# Shaping a nanobody against an ELMO domain-containing protein

The target, an ELMO domain-containing protein from asterids (possibly a single domain of it): MGWQGSDPSTDFRGGGYVSLENLIFFAKFYLDAFQSLLHKRDGSRAEWEYPFAVAGINLSFMLVQMLDLQSGKPTTMAGIRFLEFLSEDEMAFDNLYCVAFRLMDAQWLAKRASYMEFNDVLKSTRTQLERELALEDVFSVRDLPAYNLLKR

The starting nanobody (VHH): QVQLQESGGGLVQAGGSLRLSCAAAGRTSSILAMGWFRQAPGKEREFVGTMDLIDGRIYYADSVKGRFIISRDNAKNTVYLQMNSLKPEDTAVYYCAAIVAGGLGDESNMYWGQGTQVTVSS

Predicted complex (target, then binder):
């Protein structure tokens, strides 16, 4: 796994390094889920599916923005709850990334999305994660309802 | 922001060839993928093919596989669609699209060109 044939300026100008680390973690800890996304083996997946690496990079950007990580002191519910998770689990961001990727794919399939709806699916994924992070009975990434998507 | 401009459309006889171009301007370094879609009158816009600019992988719709070839010129920020062995059912408006990095909530992650008409006569 790596950035084969990728433009280095794209890989390093935003979430490039974060995305690479996120994908390595995903492959290491959730191999079956990772491979199903990489190969898109579900028969309902038409030729116009989102490209794997494009989704991976934009999910990293979306999470960093959603959690307000650049400020170091988020004021949103999602960011505050995430910092609480991070205090008990150093891999909280990595696990959340894997959840977000599976959730995006599930929403892609549920909406019967095409390449034209890429932005809409990304926003829907963010909205769902924000709702789940706000749930009173969620104390870690593993408690998120969408975490079950990693278990298949 | 990214602006996309298609060119190269026109009228061609069945069995002929055309080459479409899509030039990107603006924040072109944020573009992660560029692709082609088409829309025939009265039909939904459909996927033709896309190039992932990160790893270079190219994906084609089954209806065009083996006949259409996507390529790029990085120096000109341009993606091409070489259309060979054209058929009347390839008649459509062809749109270029790009997916960019770093969509931030209200901003679009996708940009579209204005389209260029391709007409294949029998």
């Amino acid at each position: 796994m790596g950035w084969q044939g990728s433009d280095p300026s794209t890989d390093f100008r935003g979430g490039g390094y974060v995305s690479l680390e996120n994908l390595i973690f995903f492959a290491k800890f959730y191999l079956d889920a990772f491979q199903s996304l990489l190969h898109k083996r579900d028969g309902s997946r038409a030729e116009w599916e989102y490209p794997f690496a494009v989704a991976g990079i934009n999910l990293s950007f979306m999470l960093v923005q959603m959690l307000d990580l650049q400020s170091g002191k988020p004021t949103t519910m999602a960011g505050i709850r995430f910092l609480e998770f991070l205090s008990e689990d150093e891999m909280a961001f990595d696990n959340l990334y894997c959840v977000a990727f599976r959730l995006m794919d599930a929403q892609w399939l549920a909406k019967r999305a095409s390449y034209m709806e890429f932005n809409d699916v990304l926003k829907s994924t963010r909205t769902q994660l924000e709702r789940e992070l706000a749930l009173e009975d969620v104390f870690s990434v593993r408690d998120l309802p969408a975490y079950n998507l990693l278990k298949r | 922001q990214v602006q996309l401009q298609e060119s190269g459309g026109g009228l061609v006889q069945a069995g002929g060839s055309l080459r479409l171009s899509c030039a990107a301007a603006g924040r072109t370094s944020s573009i992660l993928a560029m692709g082609w879609f088409r829309q025939a009158p009265g039909k939904e816009r459909e996927f033709v093919g896309t190039m992932d600019l990160i790893d270079g992988r190219i994906y084609y719709a089954d209806s065009v596989k083996g006949r259409f070839i996507i390529s790029r010129d990085n120096a000109k920020n341009t993606v091409y669609l070489q259309m060979n062995s054209l058929k009347p059912e390839d008649t459509a408006v062809y749109y270029c699209a790009a997916i960019v990095a770093g969509g931030l909530g209200d901003e679009s992650n996708m940009y579209w060109g204005q389209g260029t008409q391709v007409t294949v006569s029998s």

The site is largely helical. The target offers nonpolar surface at Ala53, Val54, Ile57, Phe61, Tyr115, Met116 and Phe118, polar partners at Asn58 and Asn119, and a loop carrying Glu47 and Trp48. The binder meets it with its three binding loops (CDR1, CDR2 and CDR3) and part of its framework. Numbering runs sequentially along each chain and follows no antibody scheme.

All structures and outcomes here are computed predictions, and none is a laboratory measurement. Each mutant is made from the best design so far and compared with it, and every substitution is in the binder.

## 1. Leu32Phe

What happens when Leu32Phe puts an aromatic ring into CDR1?

The mutant ranks worse and is set aside. Leu32 rests against target Val54 and Ile57, whereas the phenylalanine version cannot be placed reliably on the target. Both side chains are hydrophobic, so the ring's size or shape is the likely difficulty.

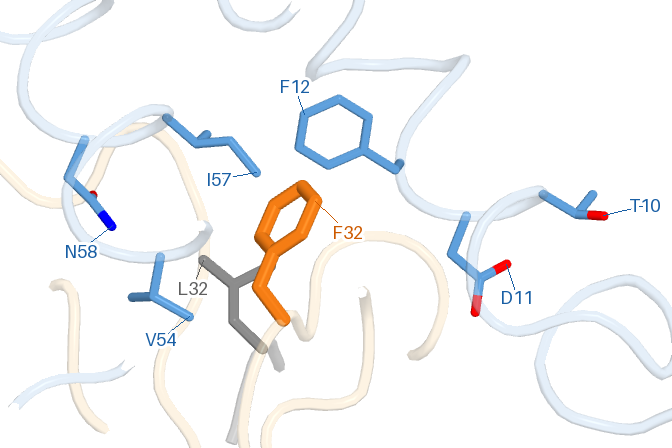
Leu32Phe, with the old side chain in gray, the new one in orange and target residues, including Val54, Ile57 and Asn58, in blue. Dashes in these pictures mark polar contacts in a single prediction; a bond that most other predictions lack is treated as absent in the text.

## 2. Gly102Thr

Does it matter if Gly102Thr gives this CDR3 position a side chain?

The ranking is essentially unchanged, and the starting design stays. Either residue hydrogen-bonds to target Asn58 through its backbone, which may explain the tolerance. Elsewhere, binder Leu104 gains contact with target Leu122 and Lys123, and binder Asp62 no longer lies near the like charge of target Glu47, with no clear net benefit.

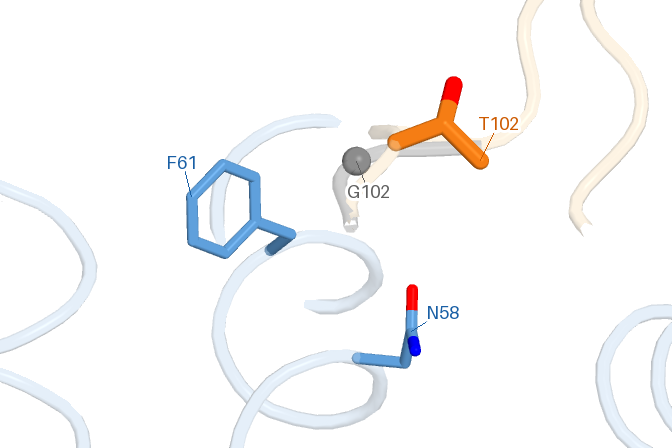
Gly102Thr beside target Asn58 and Phe61.

## 3. Ser29Tyr

How does the design fare with Ser29Tyr in CDR1?

It ranks far worse, so serine stays. Ser29 only grazes target Arg13, and the mutant has no dependable predicted complex. Losing so faint a contact hardly explains the result, although tyrosine may be too bulky here.

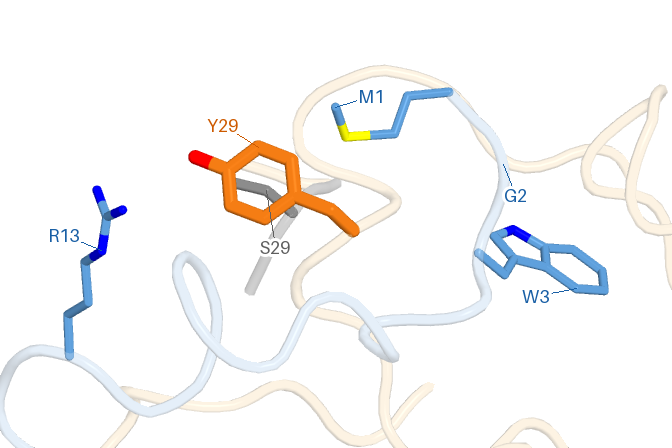
Ser29Tyr with target Met1, Gly2, Trp3 and Arg13.

## 4. Asp55Leu

What follows when Asp55Leu trades a negative charge in CDR2 for a hydrophobic side chain?

The substitution is computed to be unfavorable and is dropped. Asp55 makes marginal contact with target Ser6, and with leucine the binder's placement becomes uncertain. Aspartate may suit an exposed position or help shape the loop, but the contacts do not settle this.

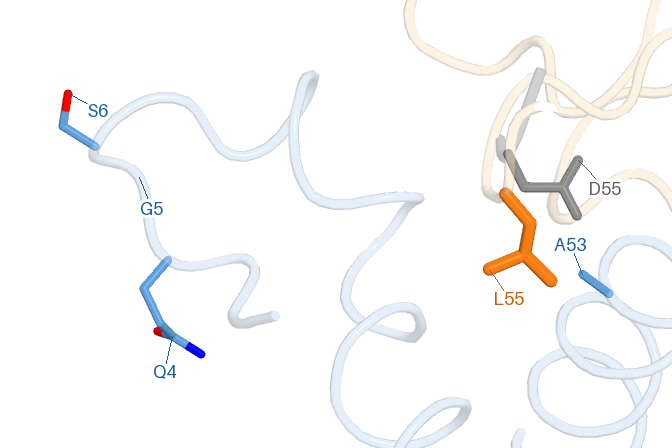
Asp55Leu near target Gln4, Gly5, Ser6 and Ala53.

## 5. Ala33Asn and Val100Thr

What is the effect of adding polar groups through Ala33Asn in CDR1 and Val100Thr in CDR3?

This mutant ranks better and becomes the best design so far. Ala33 only brushes target Val54 and Tyr115, while the longer Asn33 hydrogen-bonds to Tyr115. Thr100 keeps valine's backbone hydrogen bond to target Asn58, and binder Thr50 gains a hydrogen bond to target Trp48. Giving these aromatic residues polar partners plausibly helps, but neither substitution can be credited alone.

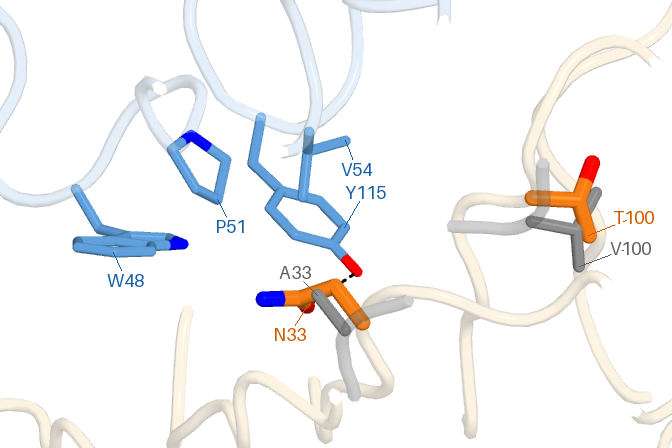
Ala33Asn and Val100Thr with target Trp48, Pro51, Val54 and Tyr115.

## 6. Ala98Gly

How does the design respond when Ala98Gly removes a methyl group from CDR3?

The change is computed to be strongly unfavorable, and alanine is retained. Ala98 makes only slight contact with target Tyr115, yet the glycine mutant has no convincing position on the target. Added backbone flexibility may unsettle the base of the loop.

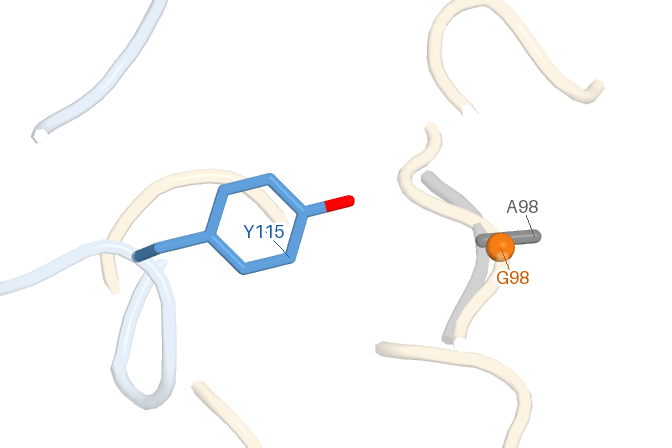
Ala98Gly, laid onto the earlier design's pose, beside target Tyr115.

## 7. Ile99Phe

Where does Ile99Phe, a larger hydrophobic residue in CDR3, rank?

It ranks far worse and is discarded. Ile99 nestles against target Tyr115 and Phe118, and no trustworthy arrangement emerges with phenylalanine. Aromatic rings can stack, but this space seems better matched to the branched shape of isoleucine.

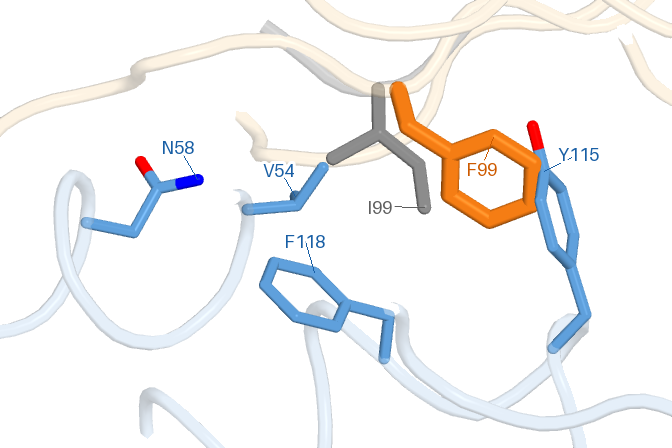
Ile99Phe, laid onto the earlier design's pose, with target Val54, Asn58, Tyr115 and Phe118.

## 8. Leu32Ile and Ala101Asn

What comes of pairing Leu32Ile in CDR1 with Ala101Asn in CDR3?

The pair ranks far worse, and neither is kept. Beforehand, Leu32 lies against target Val54 and Ile57, and Ala101 against target Phe61; afterward, the interface is too uncertain to read. Altered branching could spoil the first fit, or a polar amide the second, and this mutant cannot separate the two.

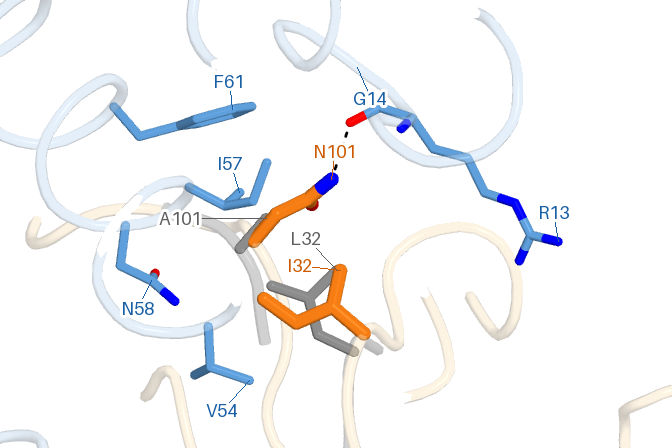
Leu32Ile and Ala101Asn with target residues including Val54, Ile57, Asn58 and Phe61.

## 9. Ala98Gln

What does a longer, polar side chain do in CDR3 with Ala98Gln?

The mutant ranks far worse than the best design so far and is rejected. Alanine's light touch on target Tyr115 gives way to an unresolved binding geometry. Since glycine also fares badly, this position may need a residue that is small without being too flexible.

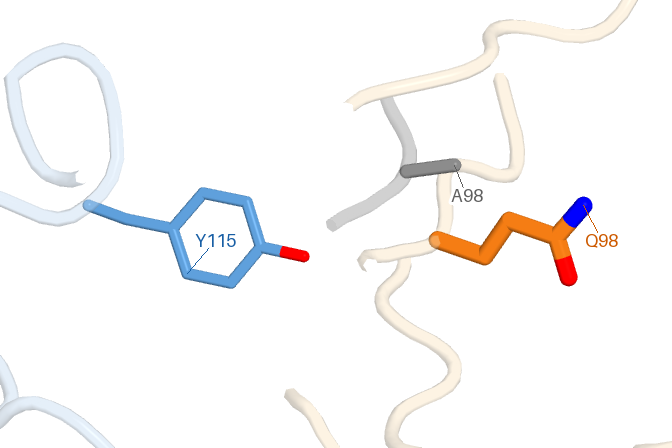
Ala98Gln next to target Tyr115.

## 10. Met110Leu

How does Met110Leu, an exchange of hydrophobic residues in CDR3, turn out?

It is computed to be favorable and joins Asn33 and Thr100 in the best design so far. Leucine sits against target Tyr115 and Met116 just as methionine does, while binder Asn74 loses its contact with target Trp3. These contacts do not explain the gain, though the less flexible leucine may settle into place more readily.

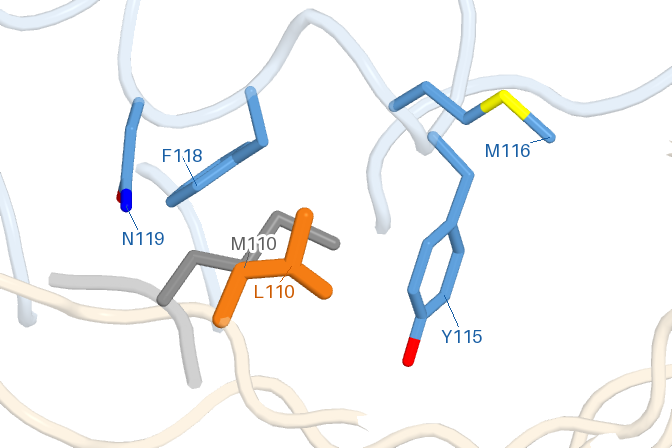
Met110Leu with target Tyr115, Met116, Phe118 and Asn119.

## 11. Gly35Pro and Ala101Leu

What happens when Gly35Pro in CDR1 accompanies Ala101Leu in CDR3?

Together they rank far worse and are dropped. Gly35 skims target Tyr115 and Ala101 leans on target Phe61, but the mutant's contacts cannot be assigned with confidence. Proline may distort the backbone, leucine may crowd Phe61, or both may contribute.

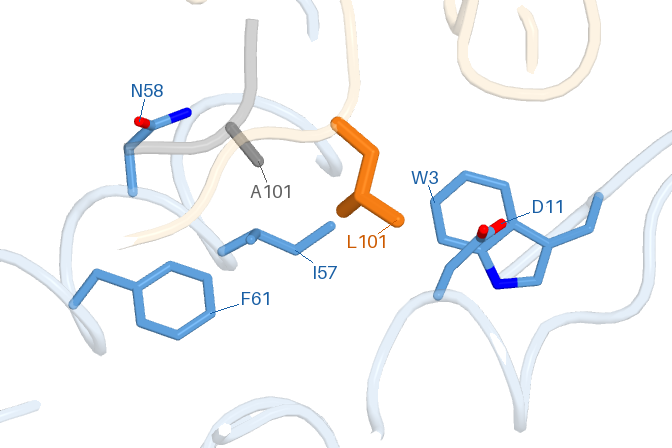
Ala101Leu with target residues including Ile57, Asn58 and Phe61.

## 12. Asn33Tyr

How does Asn33Tyr in CDR1 compare with the best design so far?

It is computed to be highly unfavorable, so asparagine remains. In the current model Asn33 lies just within reach of target Trp48, Pro51, Val54 and Tyr115, and the tyrosine mutant finds no well-defined placement. A space that accepts alanine or asparagine may be too tight for a ring.

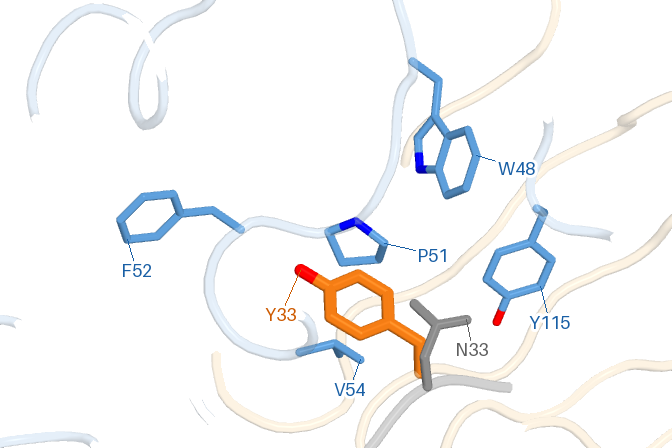
Asn33Tyr among target Trp48, Pro51, Phe52, Val54 and Tyr115.

## 13. Ile99Val and Leu104Met

What results from two conservative CDR3 substitutions, Ile99Val and Leu104Met?

The mutant ranks far worse and is not carried forward. Ile99 now fits against target Val54, Tyr115 and Phe118, while Leu104 only skirts target Gln65 and Gln70. With both changed, the predicted complex is unreliable. Shortening the more engaged residue is the likelier cause, though this pair alone cannot show it.

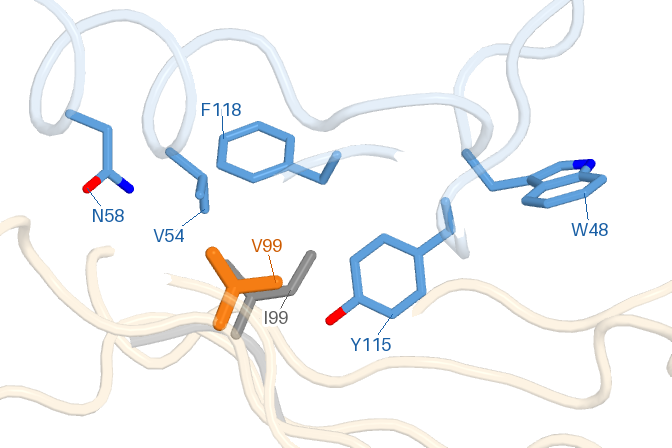
Ile99Val with target Trp48, Val54, Asn58, Tyr115 and Phe118.

## 14. Ile99Met and Ser108Leu

How do Ile99Met and Ser108Leu fare together in CDR3?

They are computed to be strongly unfavorable, and both are discarded. Met99 keeps isoleucine's contacts with target Val54, Tyr115 and Phe118 and also reaches Pro51. Leu108, like serine, hardly meets target Asn119. Binder Gly103 loses its backbone hydrogen bond to target Gln65, suggesting a loop shift that either substitution could cause. Touching more of the target does not guarantee a better rank.

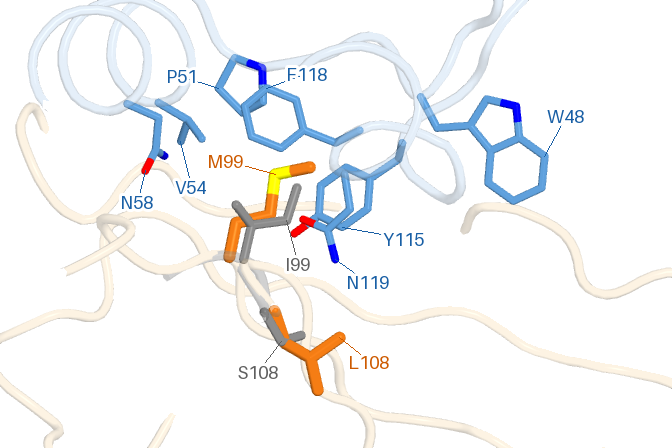
Ile99Met and Ser108Leu with target residues including Pro51, Val54, Tyr115, Phe118 and Asn119.

## 15. Ile54Val

What changes when Ile54Val shortens a CDR2 side chain?

The mutant ranks about level with the best design so far, which keeps isoleucine. Both residues lie against target Ala53, so the extra carbon appears to contribute little here.

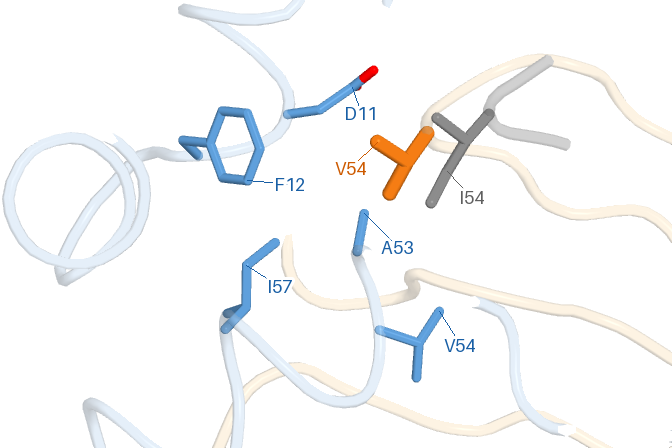
Ile54Val with target Asp11, Phe12, Ala53, Val54 and Ile57.

## 16. Ile99Val

What does Ile99Val do in CDR3 on its own?

It ranks far worse, and Ile99 stays. Isoleucine spans target Val54, Tyr115 and Phe118, whereas valine leaves the binder without a credible placement, perhaps because it underfills that space. Ile99Val is therefore enough to cause a large drop without Leu104Met, even though the same shortening is tolerated at binder position 54.

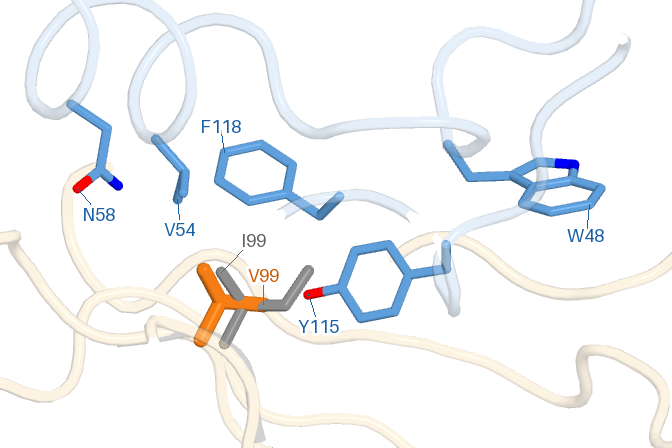
Ile99Val beside target Trp48, Val54, Asn58, Tyr115 and Phe118.

## 17. Tyr59Gln

What happens when Tyr59Gln replaces a CDR2 ring with a flexible amide side chain?

The mutant ranks better and becomes the best design so far. Tyr59 has no consistent contact with the target, but Gln59 lies along target Trp48 and Glu49 and hydrogen-bonds to the Glu49 backbone. The slimmer side chain probably reaches a backbone group that the rigid ring cannot.

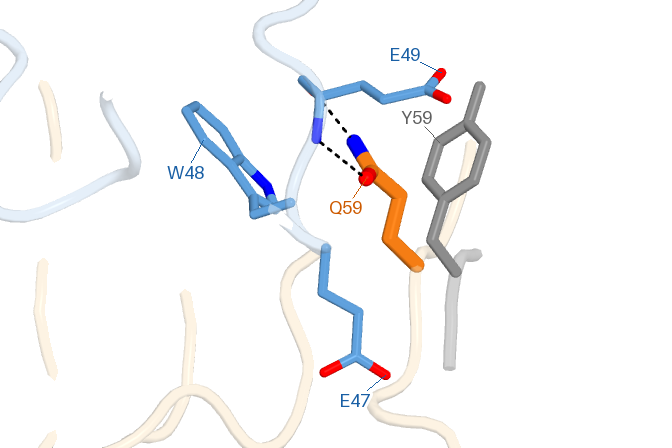
Tyr59Gln with target Glu47, Trp48 and Glu49.

## The resulting design

The overall best design carries Ala33Asn, Tyr59Gln, Val100Thr and Met110Leu. It ranks far better than the starting nanobody, and its interface is predicted with confidence.

Its sequence: QVQLQESGGGLVQAGGSLRLSCAAAGRTSSILNMGWFRQAPGKEREFVGTMDLIDGRIQYADSVKGRFIISRDNAKNTVYLQMNSLKPEDTAVYYCAAITAGGLGDESNLYWGQGTQVTVSS

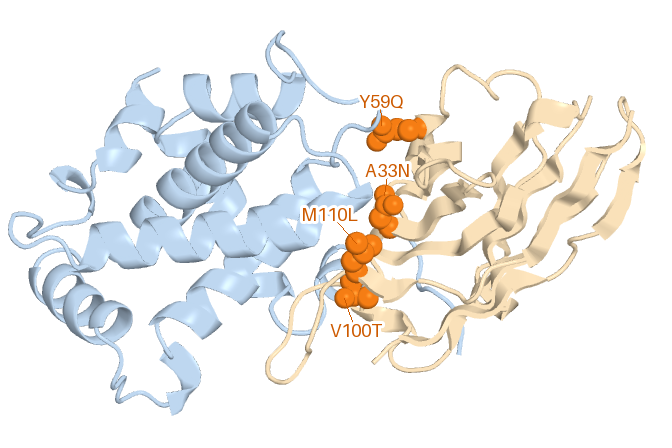
The whole final complex, with the target in pale blue, the binder in pale orange and the side chains that differ from the start as orange spheres.

## What this target wants from a binder

The predictions favor a closely fitted hydrophobic center around target Tyr115, Met116 and Phe118. Binder Ile99 and Leu110 supply it, supported by framework Phe37, Arg45 and Trp112, which are not varied here. Isoleucine outranks both valine and phenylalanine at position 99, and leucine outranks methionine at 110. Nearby, binder Leu32, Ile54 and Ala101 cover the target's helical surface from Ala53 to Phe61 with aliphatic side chains, and valine serves about equally well at binder position 54.

Around this center, the predictions favor modestly sized polar residues. Binder Asn33, introduced together with Thr100, hydrogen-bonds to target Tyr115, binder Thr50 to target Trp48, and binder Gln59 to the backbone of target Glu49. Target Asn58 is met by binder Asn109 and the backbone at positions 100 and 102.

The predictions argue against aromatic rings at binder positions 29, 32, 33 and 99, leucine at 55, and glycine or glutamine in place of Ala98. Several of these positions scarcely reach the target, so light contact is no assurance that a residue can be changed freely.